# Minibinder variants against protein adenylyltransferase

The target is protein adenylyltransferase.

Target sequence: MPPPIEELKTRIARTLKRHDVARAAIFGSFARGDAEENSDLDILVEFRGEKSLLDLVGLKLELEDSLGISVDVLTYNALHPAIRDRVLSEQVMVL

Starting binder sequence: MEWEDMTKEQRRKVLDEFLEKMLKEYVKAYNKHLRKYLGPDYEATDEDIEKLRKEYMKNMYKDL

Structure prediction before any mutation:
Amino acid sequence: MPPPIEELKTRIARTLKRHDVARAAIFGSFARGDAEENSDLDILVEFRGEKSLLDLVGLKLELEDSLGISVDVLTYNALHPAIRDRVLSEQVMVL
Amino acid sequence: MEWEDMTKEQRRKVLDEFLEKMLKEYVKAYNKHLRKYLGPDYEATDEDIEKLRKEYMKNMYKDL
């Protein structure tokens, strides 16, 4: 049984703040409510400063360790234009 | 040879190889997301990948 989205929001907010995330949202299957036991947790983030791929990997790994599920982290700037409107319409804000 | 013994140029080469591997893995995840929304045959273009590279690689060398 995948965790409910409100539990996920609470569990990840502290970690996101430690990683200098200014805003963040859950998207994808957890945001839509159709997540299954093996679903990835999809997270959009905006960092407060200039960050790199290593920062994303570090955040991803810490979240995976904390939650015990697979996590994909994207930045809002990297969100492909062709899917942007749909992702933003379904996102559930965490920060 | 250990990280501490490397020149700045040697460290840059190690980082380039590591970051290229990490970017390839990130592109796989990126394509997975695109396919969920756009269809099973979608693949990020070279232009899409270059935008990701620019976004995620720009500050990687500041701590050499």

Every structure and binding effect described here is a computed prediction, and nothing has been measured.

## 1. L23F/Y37N

What does L23F/Y37N, in the binder's first helix, do to the starting design?

Result: Computed binding goes down, and the start remains the running best. Binder Tyr37 lies against target Ile83, Arg86, Val87 and Glu90, hydrogen-bonding to Glu90 and, through its backbone, Arg86. Binder Leu23 only grazes target Leu53. Asparagine probably cannot replace the ring's broad contact, but the variant has no reliable pose and either substitution could be responsible.

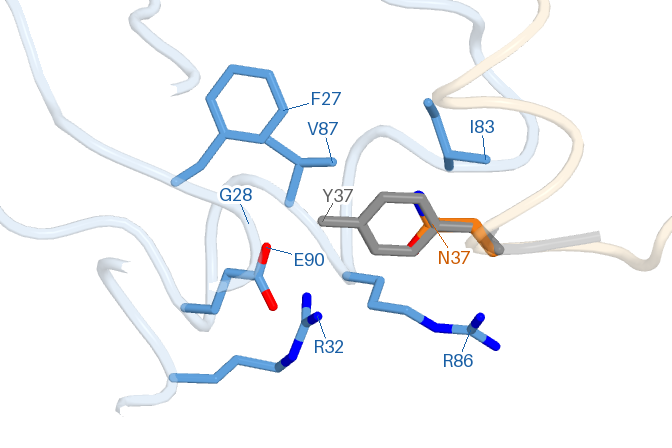
Y37N is shown with the old side chain gray, the new one orange and target residues, including Ile83, Arg86, Val87 and Glu90, blue. Here and below, any dashes link polar atoms that lie close in one sampled model; only those that persist from model to model count as bonds in the text.

## 2. L38V/L52V

How does L38V/L52V, shortening a leucine in each helix, fare?

Result: The variant is inferior by the score. Binder Leu38 rests on target Ala82 and Ile83, and binder Leu52 on target Ala78. Valines may reach less well and suit helices less, though the new complex is too uncertain to show this.

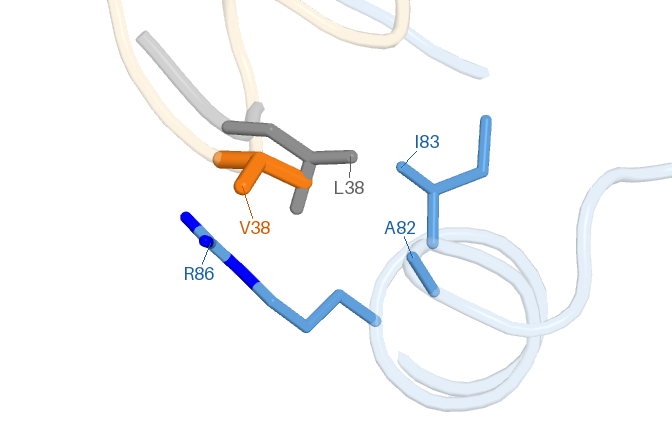
L38V is shown with target Ala82, Ile83 and Arg86.

## 3. M60P

What follows from M60P in the binder's tail loop?

Result: Predicted affinity is about the same, so Met60 stays. Methionine packs against target Ser52 and Leu54, which proline only brushes. Binder Asn59 loses its hydrogen bond to target Glu50, while binder Leu19 gains contact with target Leu53, perhaps compensating.

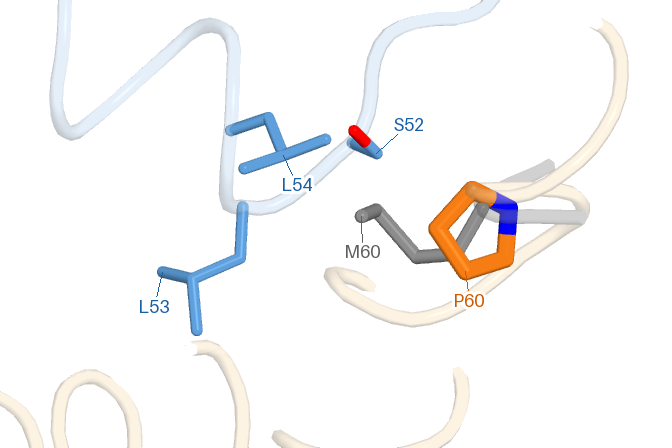
M60P appears beside target Ser52, Leu53 and Leu54.

## 4. A29I

What happens when A29I enlarges a side chain in the first helix?

Result: Computed binding goes up, making this the running best. Alanine scarcely reaches Asp72 on a target strand, whereas isoleucine packs against it. The added bulk plausibly fills spare room at the interface.

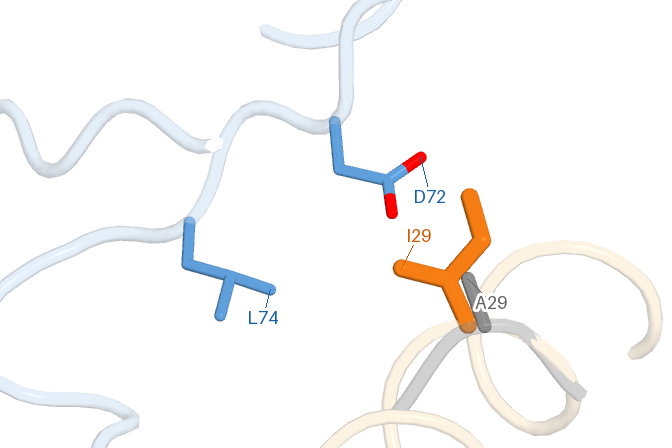
A29I is shown with target Asp72 and Leu74.

## 5. K32M/L34R

How does K32M/L34R, also in the first helix, compare?

Result: Predicted affinity is far lower, and the pair is dropped. Binder Lys32 forms salt bridges with target Asp40 and Asp72, and binder Leu34 sits against target His80 and Ile83. The variant cannot be placed with confidence. Removing a paired charge and putting a charge into a packing site could both be costly.

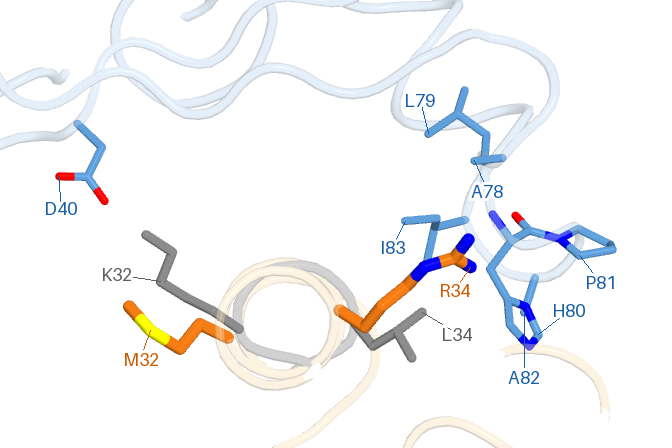
K32M/L34R is laid onto the earlier design's pose, near target Asp40, His80 and Ile83.

## 6. Y30F

What does Y30F do by removing a hydroxyl from the first helix?

Result: Computed binding goes up sharply, and Y30F joins A29I in the running best. Phenylalanine keeps the packing against target His80 but gives up a hydrogen bond to the backbone of target Ala78. That bond may not repay the cost of taking the hydroxyl out of water. Among other shifts, binder Phe18 gains contact with target Leu53 and Val57, and binder Lys32 replaces Lys36 in a salt bridge to target Asp42.

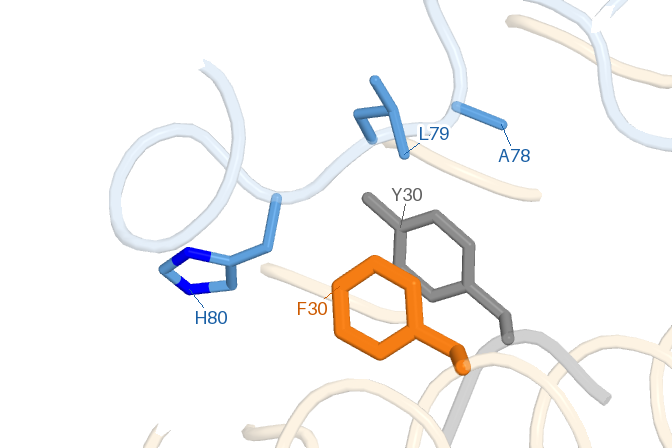
Y30F appears with target Ala78, Leu79 and His80.

## 7. D48N/K62Y

What is the effect of D48N/K62Y, in the second helix and tail?

Result: The pair is predicted to be very harmful and is not kept. Binder Lys62 hydrogen-bonds to the backbone of target Glu50, while tyrosine finds no lasting partner. Either residue at binder position 48 only skims target His80. The contacts that binder Phe18 and Lys32 gained with Y30F also vanish, suggesting a wider shift that cannot be assigned to one substitution.

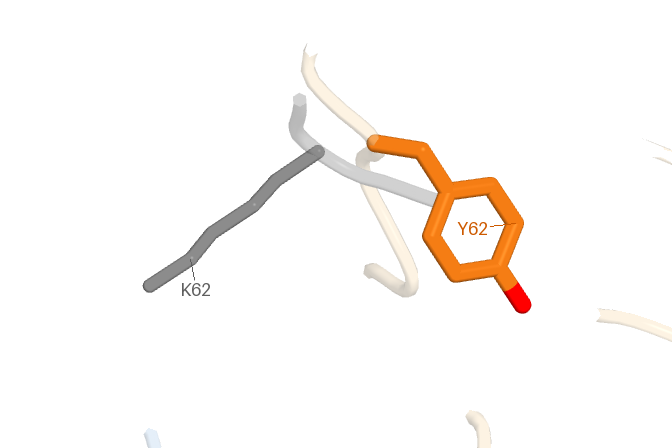
K62Y is shown with the old binder laid onto the new pose and no target residue near enough to draw.

## 8. L15Y/K62N

Where does L15Y/K62N, in the first helix and tail, rank?

Result: It is inferior to the running best by the score. Binder Tyr15 packs against target Leu54, which leucine hardly touched, and binder Asn62 hydrogen-bonds to target Glu50, whose backbone lysine engaged. These contacts do not explain the decline.

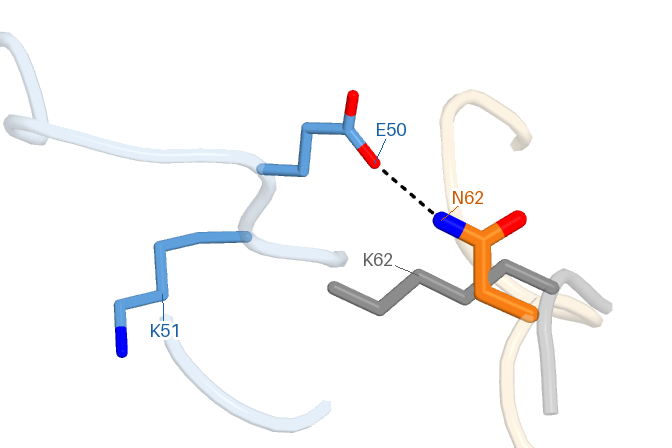
K62N is shown beside target Glu50 and Lys51.

## 9. L15K/Y37R

What happens when L15K/Y37R adds positive charges to the first helix?

Result: Computed binding goes down steeply, and the running best stands. Binder Leu15 has only glancing contact with target Leu54, but binder Tyr37 covers target Ile83, Arg86 and Val87 and hydrogen-bonds to target Arg32 and Glu90. The target's arginines might repel a new one, although there is no dependable pose and L15K may contribute.

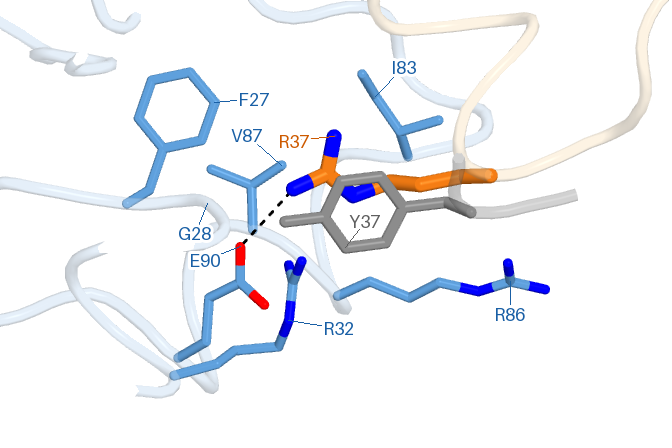
Y37R appears among target Arg32, Ile83, Arg86, Val87 and Glu90.

## 10. F30M/K51M

How does F30M/K51M, placing a methionine in each helix, fare?

Result: Predicted affinity is higher, and both substitutions enter the running best. Binder Met30 keeps phenylalanine's contact with target His80. Binder Met51 rests on target Ala78, whereas lysine had no stable contact. Binder Asp48 also gains packing with target His80, and binder Tyr56 gains packing and a hydrogen bond with target Thr75. Flexible nonpolar chains may fit this surface more closely, but their separate effects are unknown.

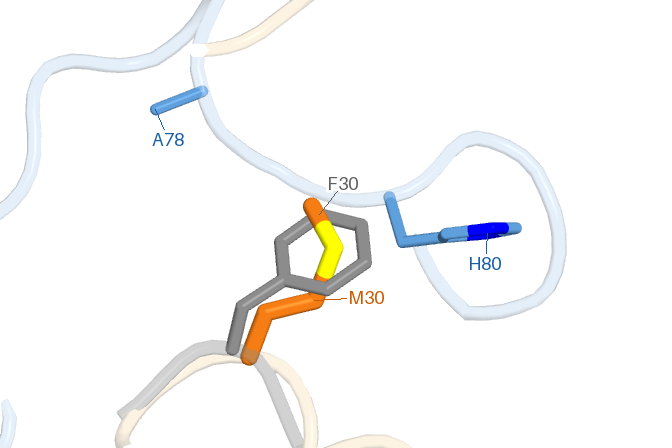
F30M is shown with target Ala78 and His80.

## 11. L34H/N59Y

What comes of L34H/N59Y, in the first helix and tail?

Result: The variant is far inferior by the score and is set aside. Binder His34 keeps leucine's contact with target His80 and adds Ile83. Binder Tyr59 lies along target Glu50, Lys51 and Ser52 but lacks asparagine's hydrogen bond to the Lys51 backbone. That loss, or greater polarity at binder position 34, may outweigh the extra packing.

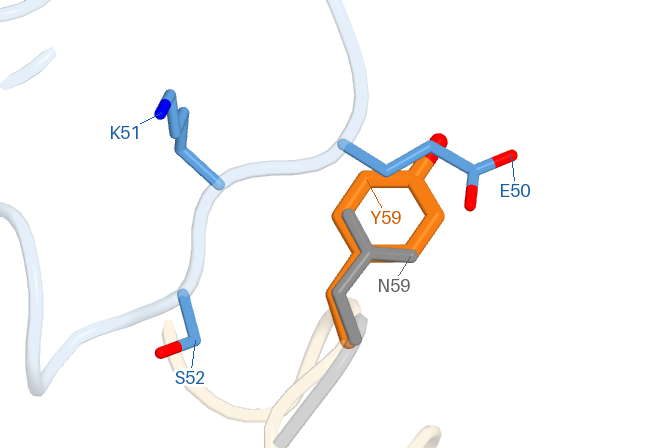
N59Y appears beside target Glu50, Lys51 and Ser52.

## 12. L38I/M60Y

How does L38I/M60Y, in the first helix and tail, compare?

Result: The pair is predicted to be harmless, with no gain to carry forward. Binder Ile38 adds target Ala82 to leucine's contact with Ile83, and binder Tyr60 adds target Leu54 to methionine's contact with Leu53. Packing lost by binder Phe18 and Asn59 may offset these additions.

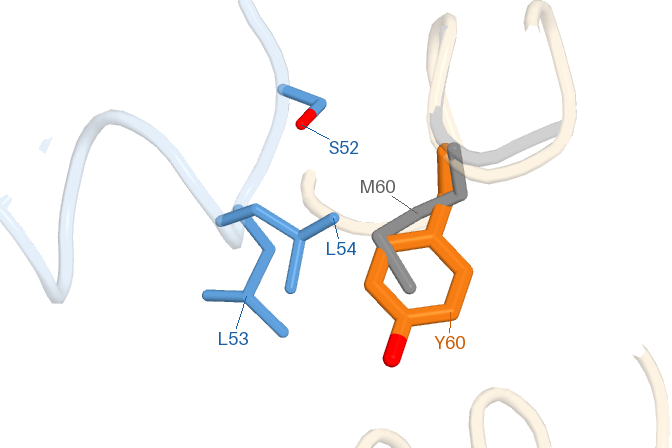
M60Y is shown with target Ser52, Leu53 and Leu54.

## 13. L34S/M51Y

What does L34S/M51Y, one substitution in each helix, do?

Result: Predicted affinity is much lower than for the running best. Binder Ser34 only grazes target His80, where leucine packed. Binder Tyr51 trades methionine's packing on target Ala78 for a hydrogen bond to the backbone of target Asn77. Binder Leu34 looks important, since arginine, histidine and serine there all accompany large predicted losses, but none is tested alone.

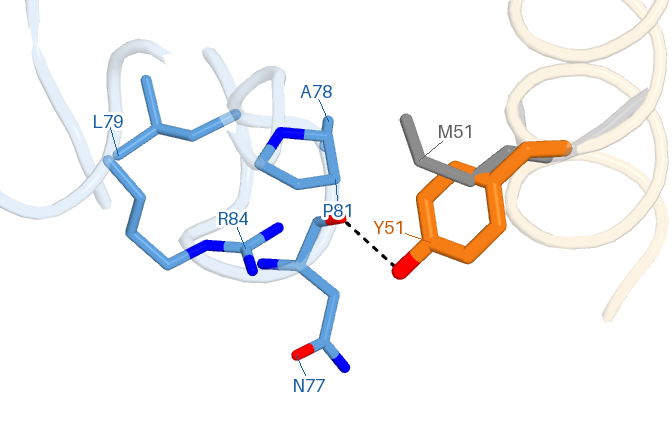
M51Y appears with target Asn77, Ala78, Leu79, Pro81 and Arg84.

## 14. I29V

What happens when I29V trims a side chain in the first helix?

Result: Computed binding holds about level, and Ile29 stays. Valine packs against target Asp72 as isoleucine does, so the smaller branched chain seems sufficient where alanine fell short.

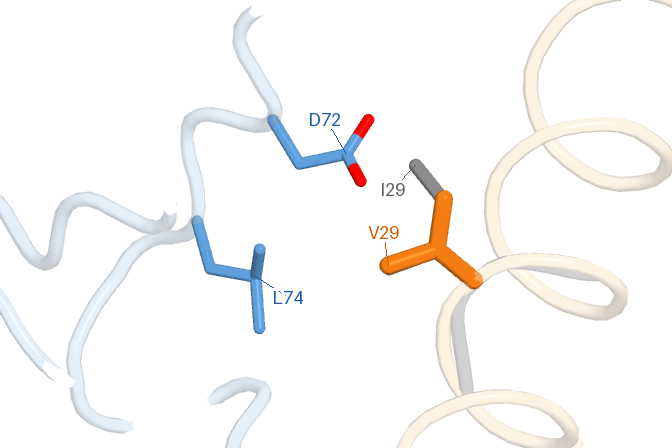
I29V is shown beside target Asp72 and Leu74.

## 15. M60A/D63Y

How does M60A/D63Y in the tail affect the design?

Result: The pair is predicted to be harmful and is dropped. Binder Ala60 loses methionine's packing on target Leu53. Binder Tyr63, replacing an unengaged aspartate, packs against target Leu54 and hydrogen-bonds to target Asp55. In the first helix, binder Leu19 gains packing while Phe18 loses target Leu53 and Val57. The rearrangement may cost more than the new contacts return.

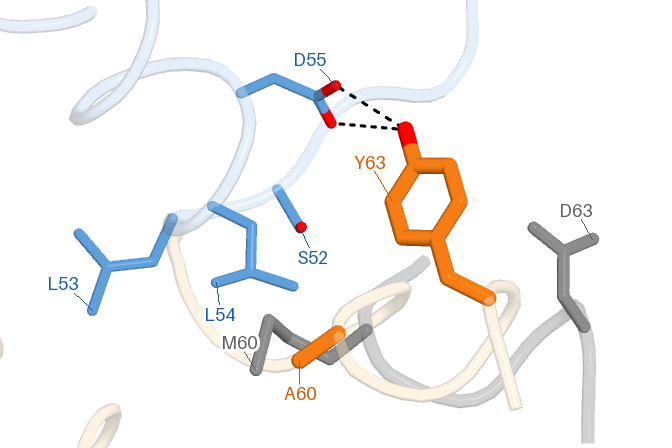
M60A/D63Y appears with target Ser52, Leu53, Leu54 and Asp55.

## 16. D48Y

What follows when D48Y puts a ring on the second helix?

Result: Predicted affinity is essentially unchanged, so Asp48 remains. Both side chains pack against target His80, but tyrosine hydrogen-bonds to the backbone of target Ala78 instead of to His80. The exchange appears even, suggesting that negative charge is dispensable here.

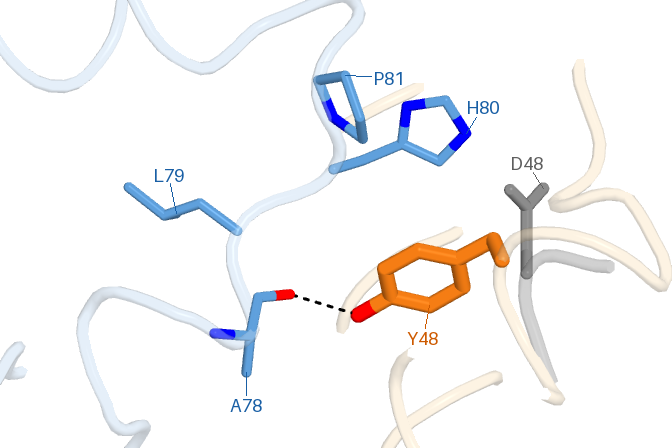
D48Y is shown with target Ala78, Leu79, His80 and Pro81.

## 17. L38V

What does L38V do on its own in the first helix?

Result: It roughly ties by the score and is not adopted. Leucine packs against target Ile83, while valine only brushes Ala82 and Ile83. This tolerance points toward L52V, or the combination, as the problem in variant 2, although the surrounding design now differs.

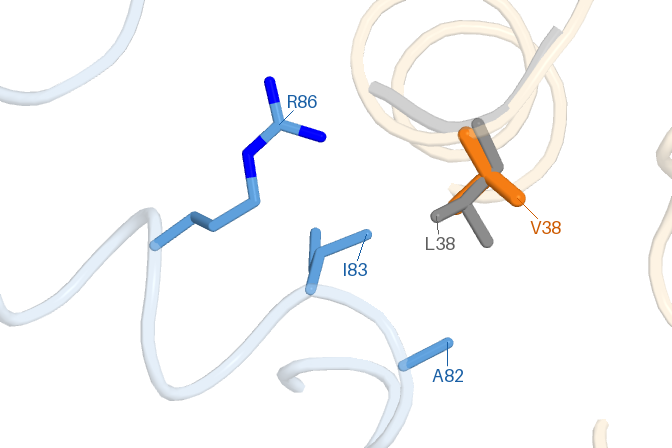
L38V appears beside target Ala82, Ile83 and Arg86.

## 18. K36E

How does the charge reversal K36E in the first helix fare?

Result: Computed binding hardly moves, and Lys36 stays. Glutamate forms a salt bridge with target Arg32, which lysine scarcely touched, but also lies near the negative target Asp42. Attraction and repulsion may cancel.

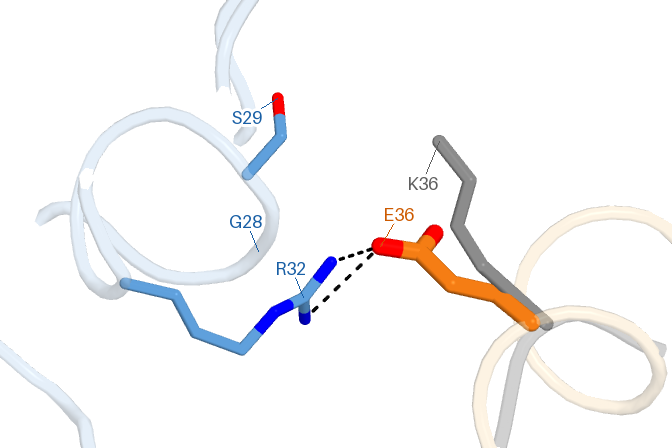
K36E is shown with target Gly28, Ser29 and Arg32.

## 19. K62E

What is the effect of K62E in the tail?

Result: The substitution is predicted to be harmless, leaving the running best in place. Lysine's hydrogen bond to the backbone of target Glu50 disappears, and glutamate makes no persistent contact. That bond therefore seems minor, and its loss alone is unlikely to explain variant 7.

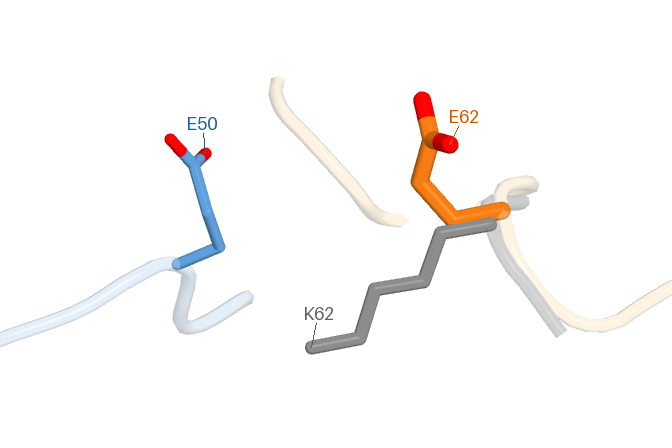
K62E appears with target Glu50.

## What this target wants from a binder

The overall best design is variant 10, carrying A29I/Y30M/K51M relative to the start. Its predicted affinity is far higher than the start's, and its interface is modelled with confidence.

Final binder sequence: MEWEDMTKEQRRKVLDEFLEKMLKEYVKIMNKHLRKYLGPDYEATDEDIEMLRKEYMKNMYKDL

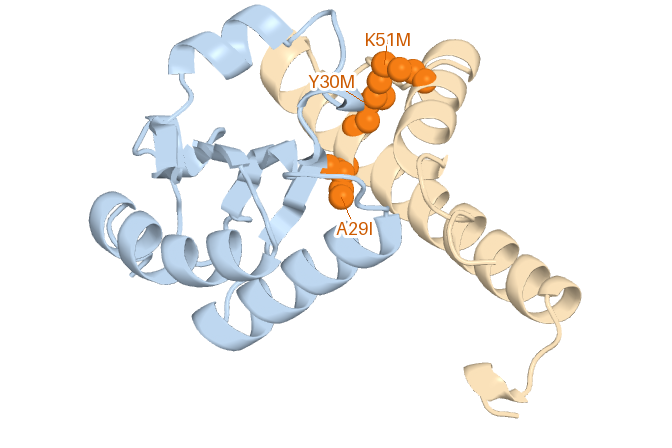
The whole final complex is shown with the target pale blue, the binder pale orange and the side chains of A29I/Y30M/K51M as orange spheres.

The predictions favor a branched nonpolar residue, isoleucine or valine, at binder position 29 against target Asp72. At binder position 30, against target His80, they prefer phenylalanine to tyrosine, and rank methionine higher still when it is paired with Met51 on target Ala78.

They also favor keeping binder Lys32 among target Asp40, Asp42 and Asp72, binder Leu34 on target His80, binder Tyr37 across target Ile83, Arg86, Val87 and Glu90, and probably binder Leu52 on target Ala78, though this evidence comes from paired substitutions. Binder Phe18, Met22 and Tyr56 cover the nonpolar patch around target Leu53 in the model, but are never varied.

Binder positions 36, 38, 48, 60 and 62 tolerate some substitutions without predicted gain. The predictions argue against polar residues at binder position 34, removing the charge at 32 or losing the ring at 37, and against assuming that an added contact makes a design better.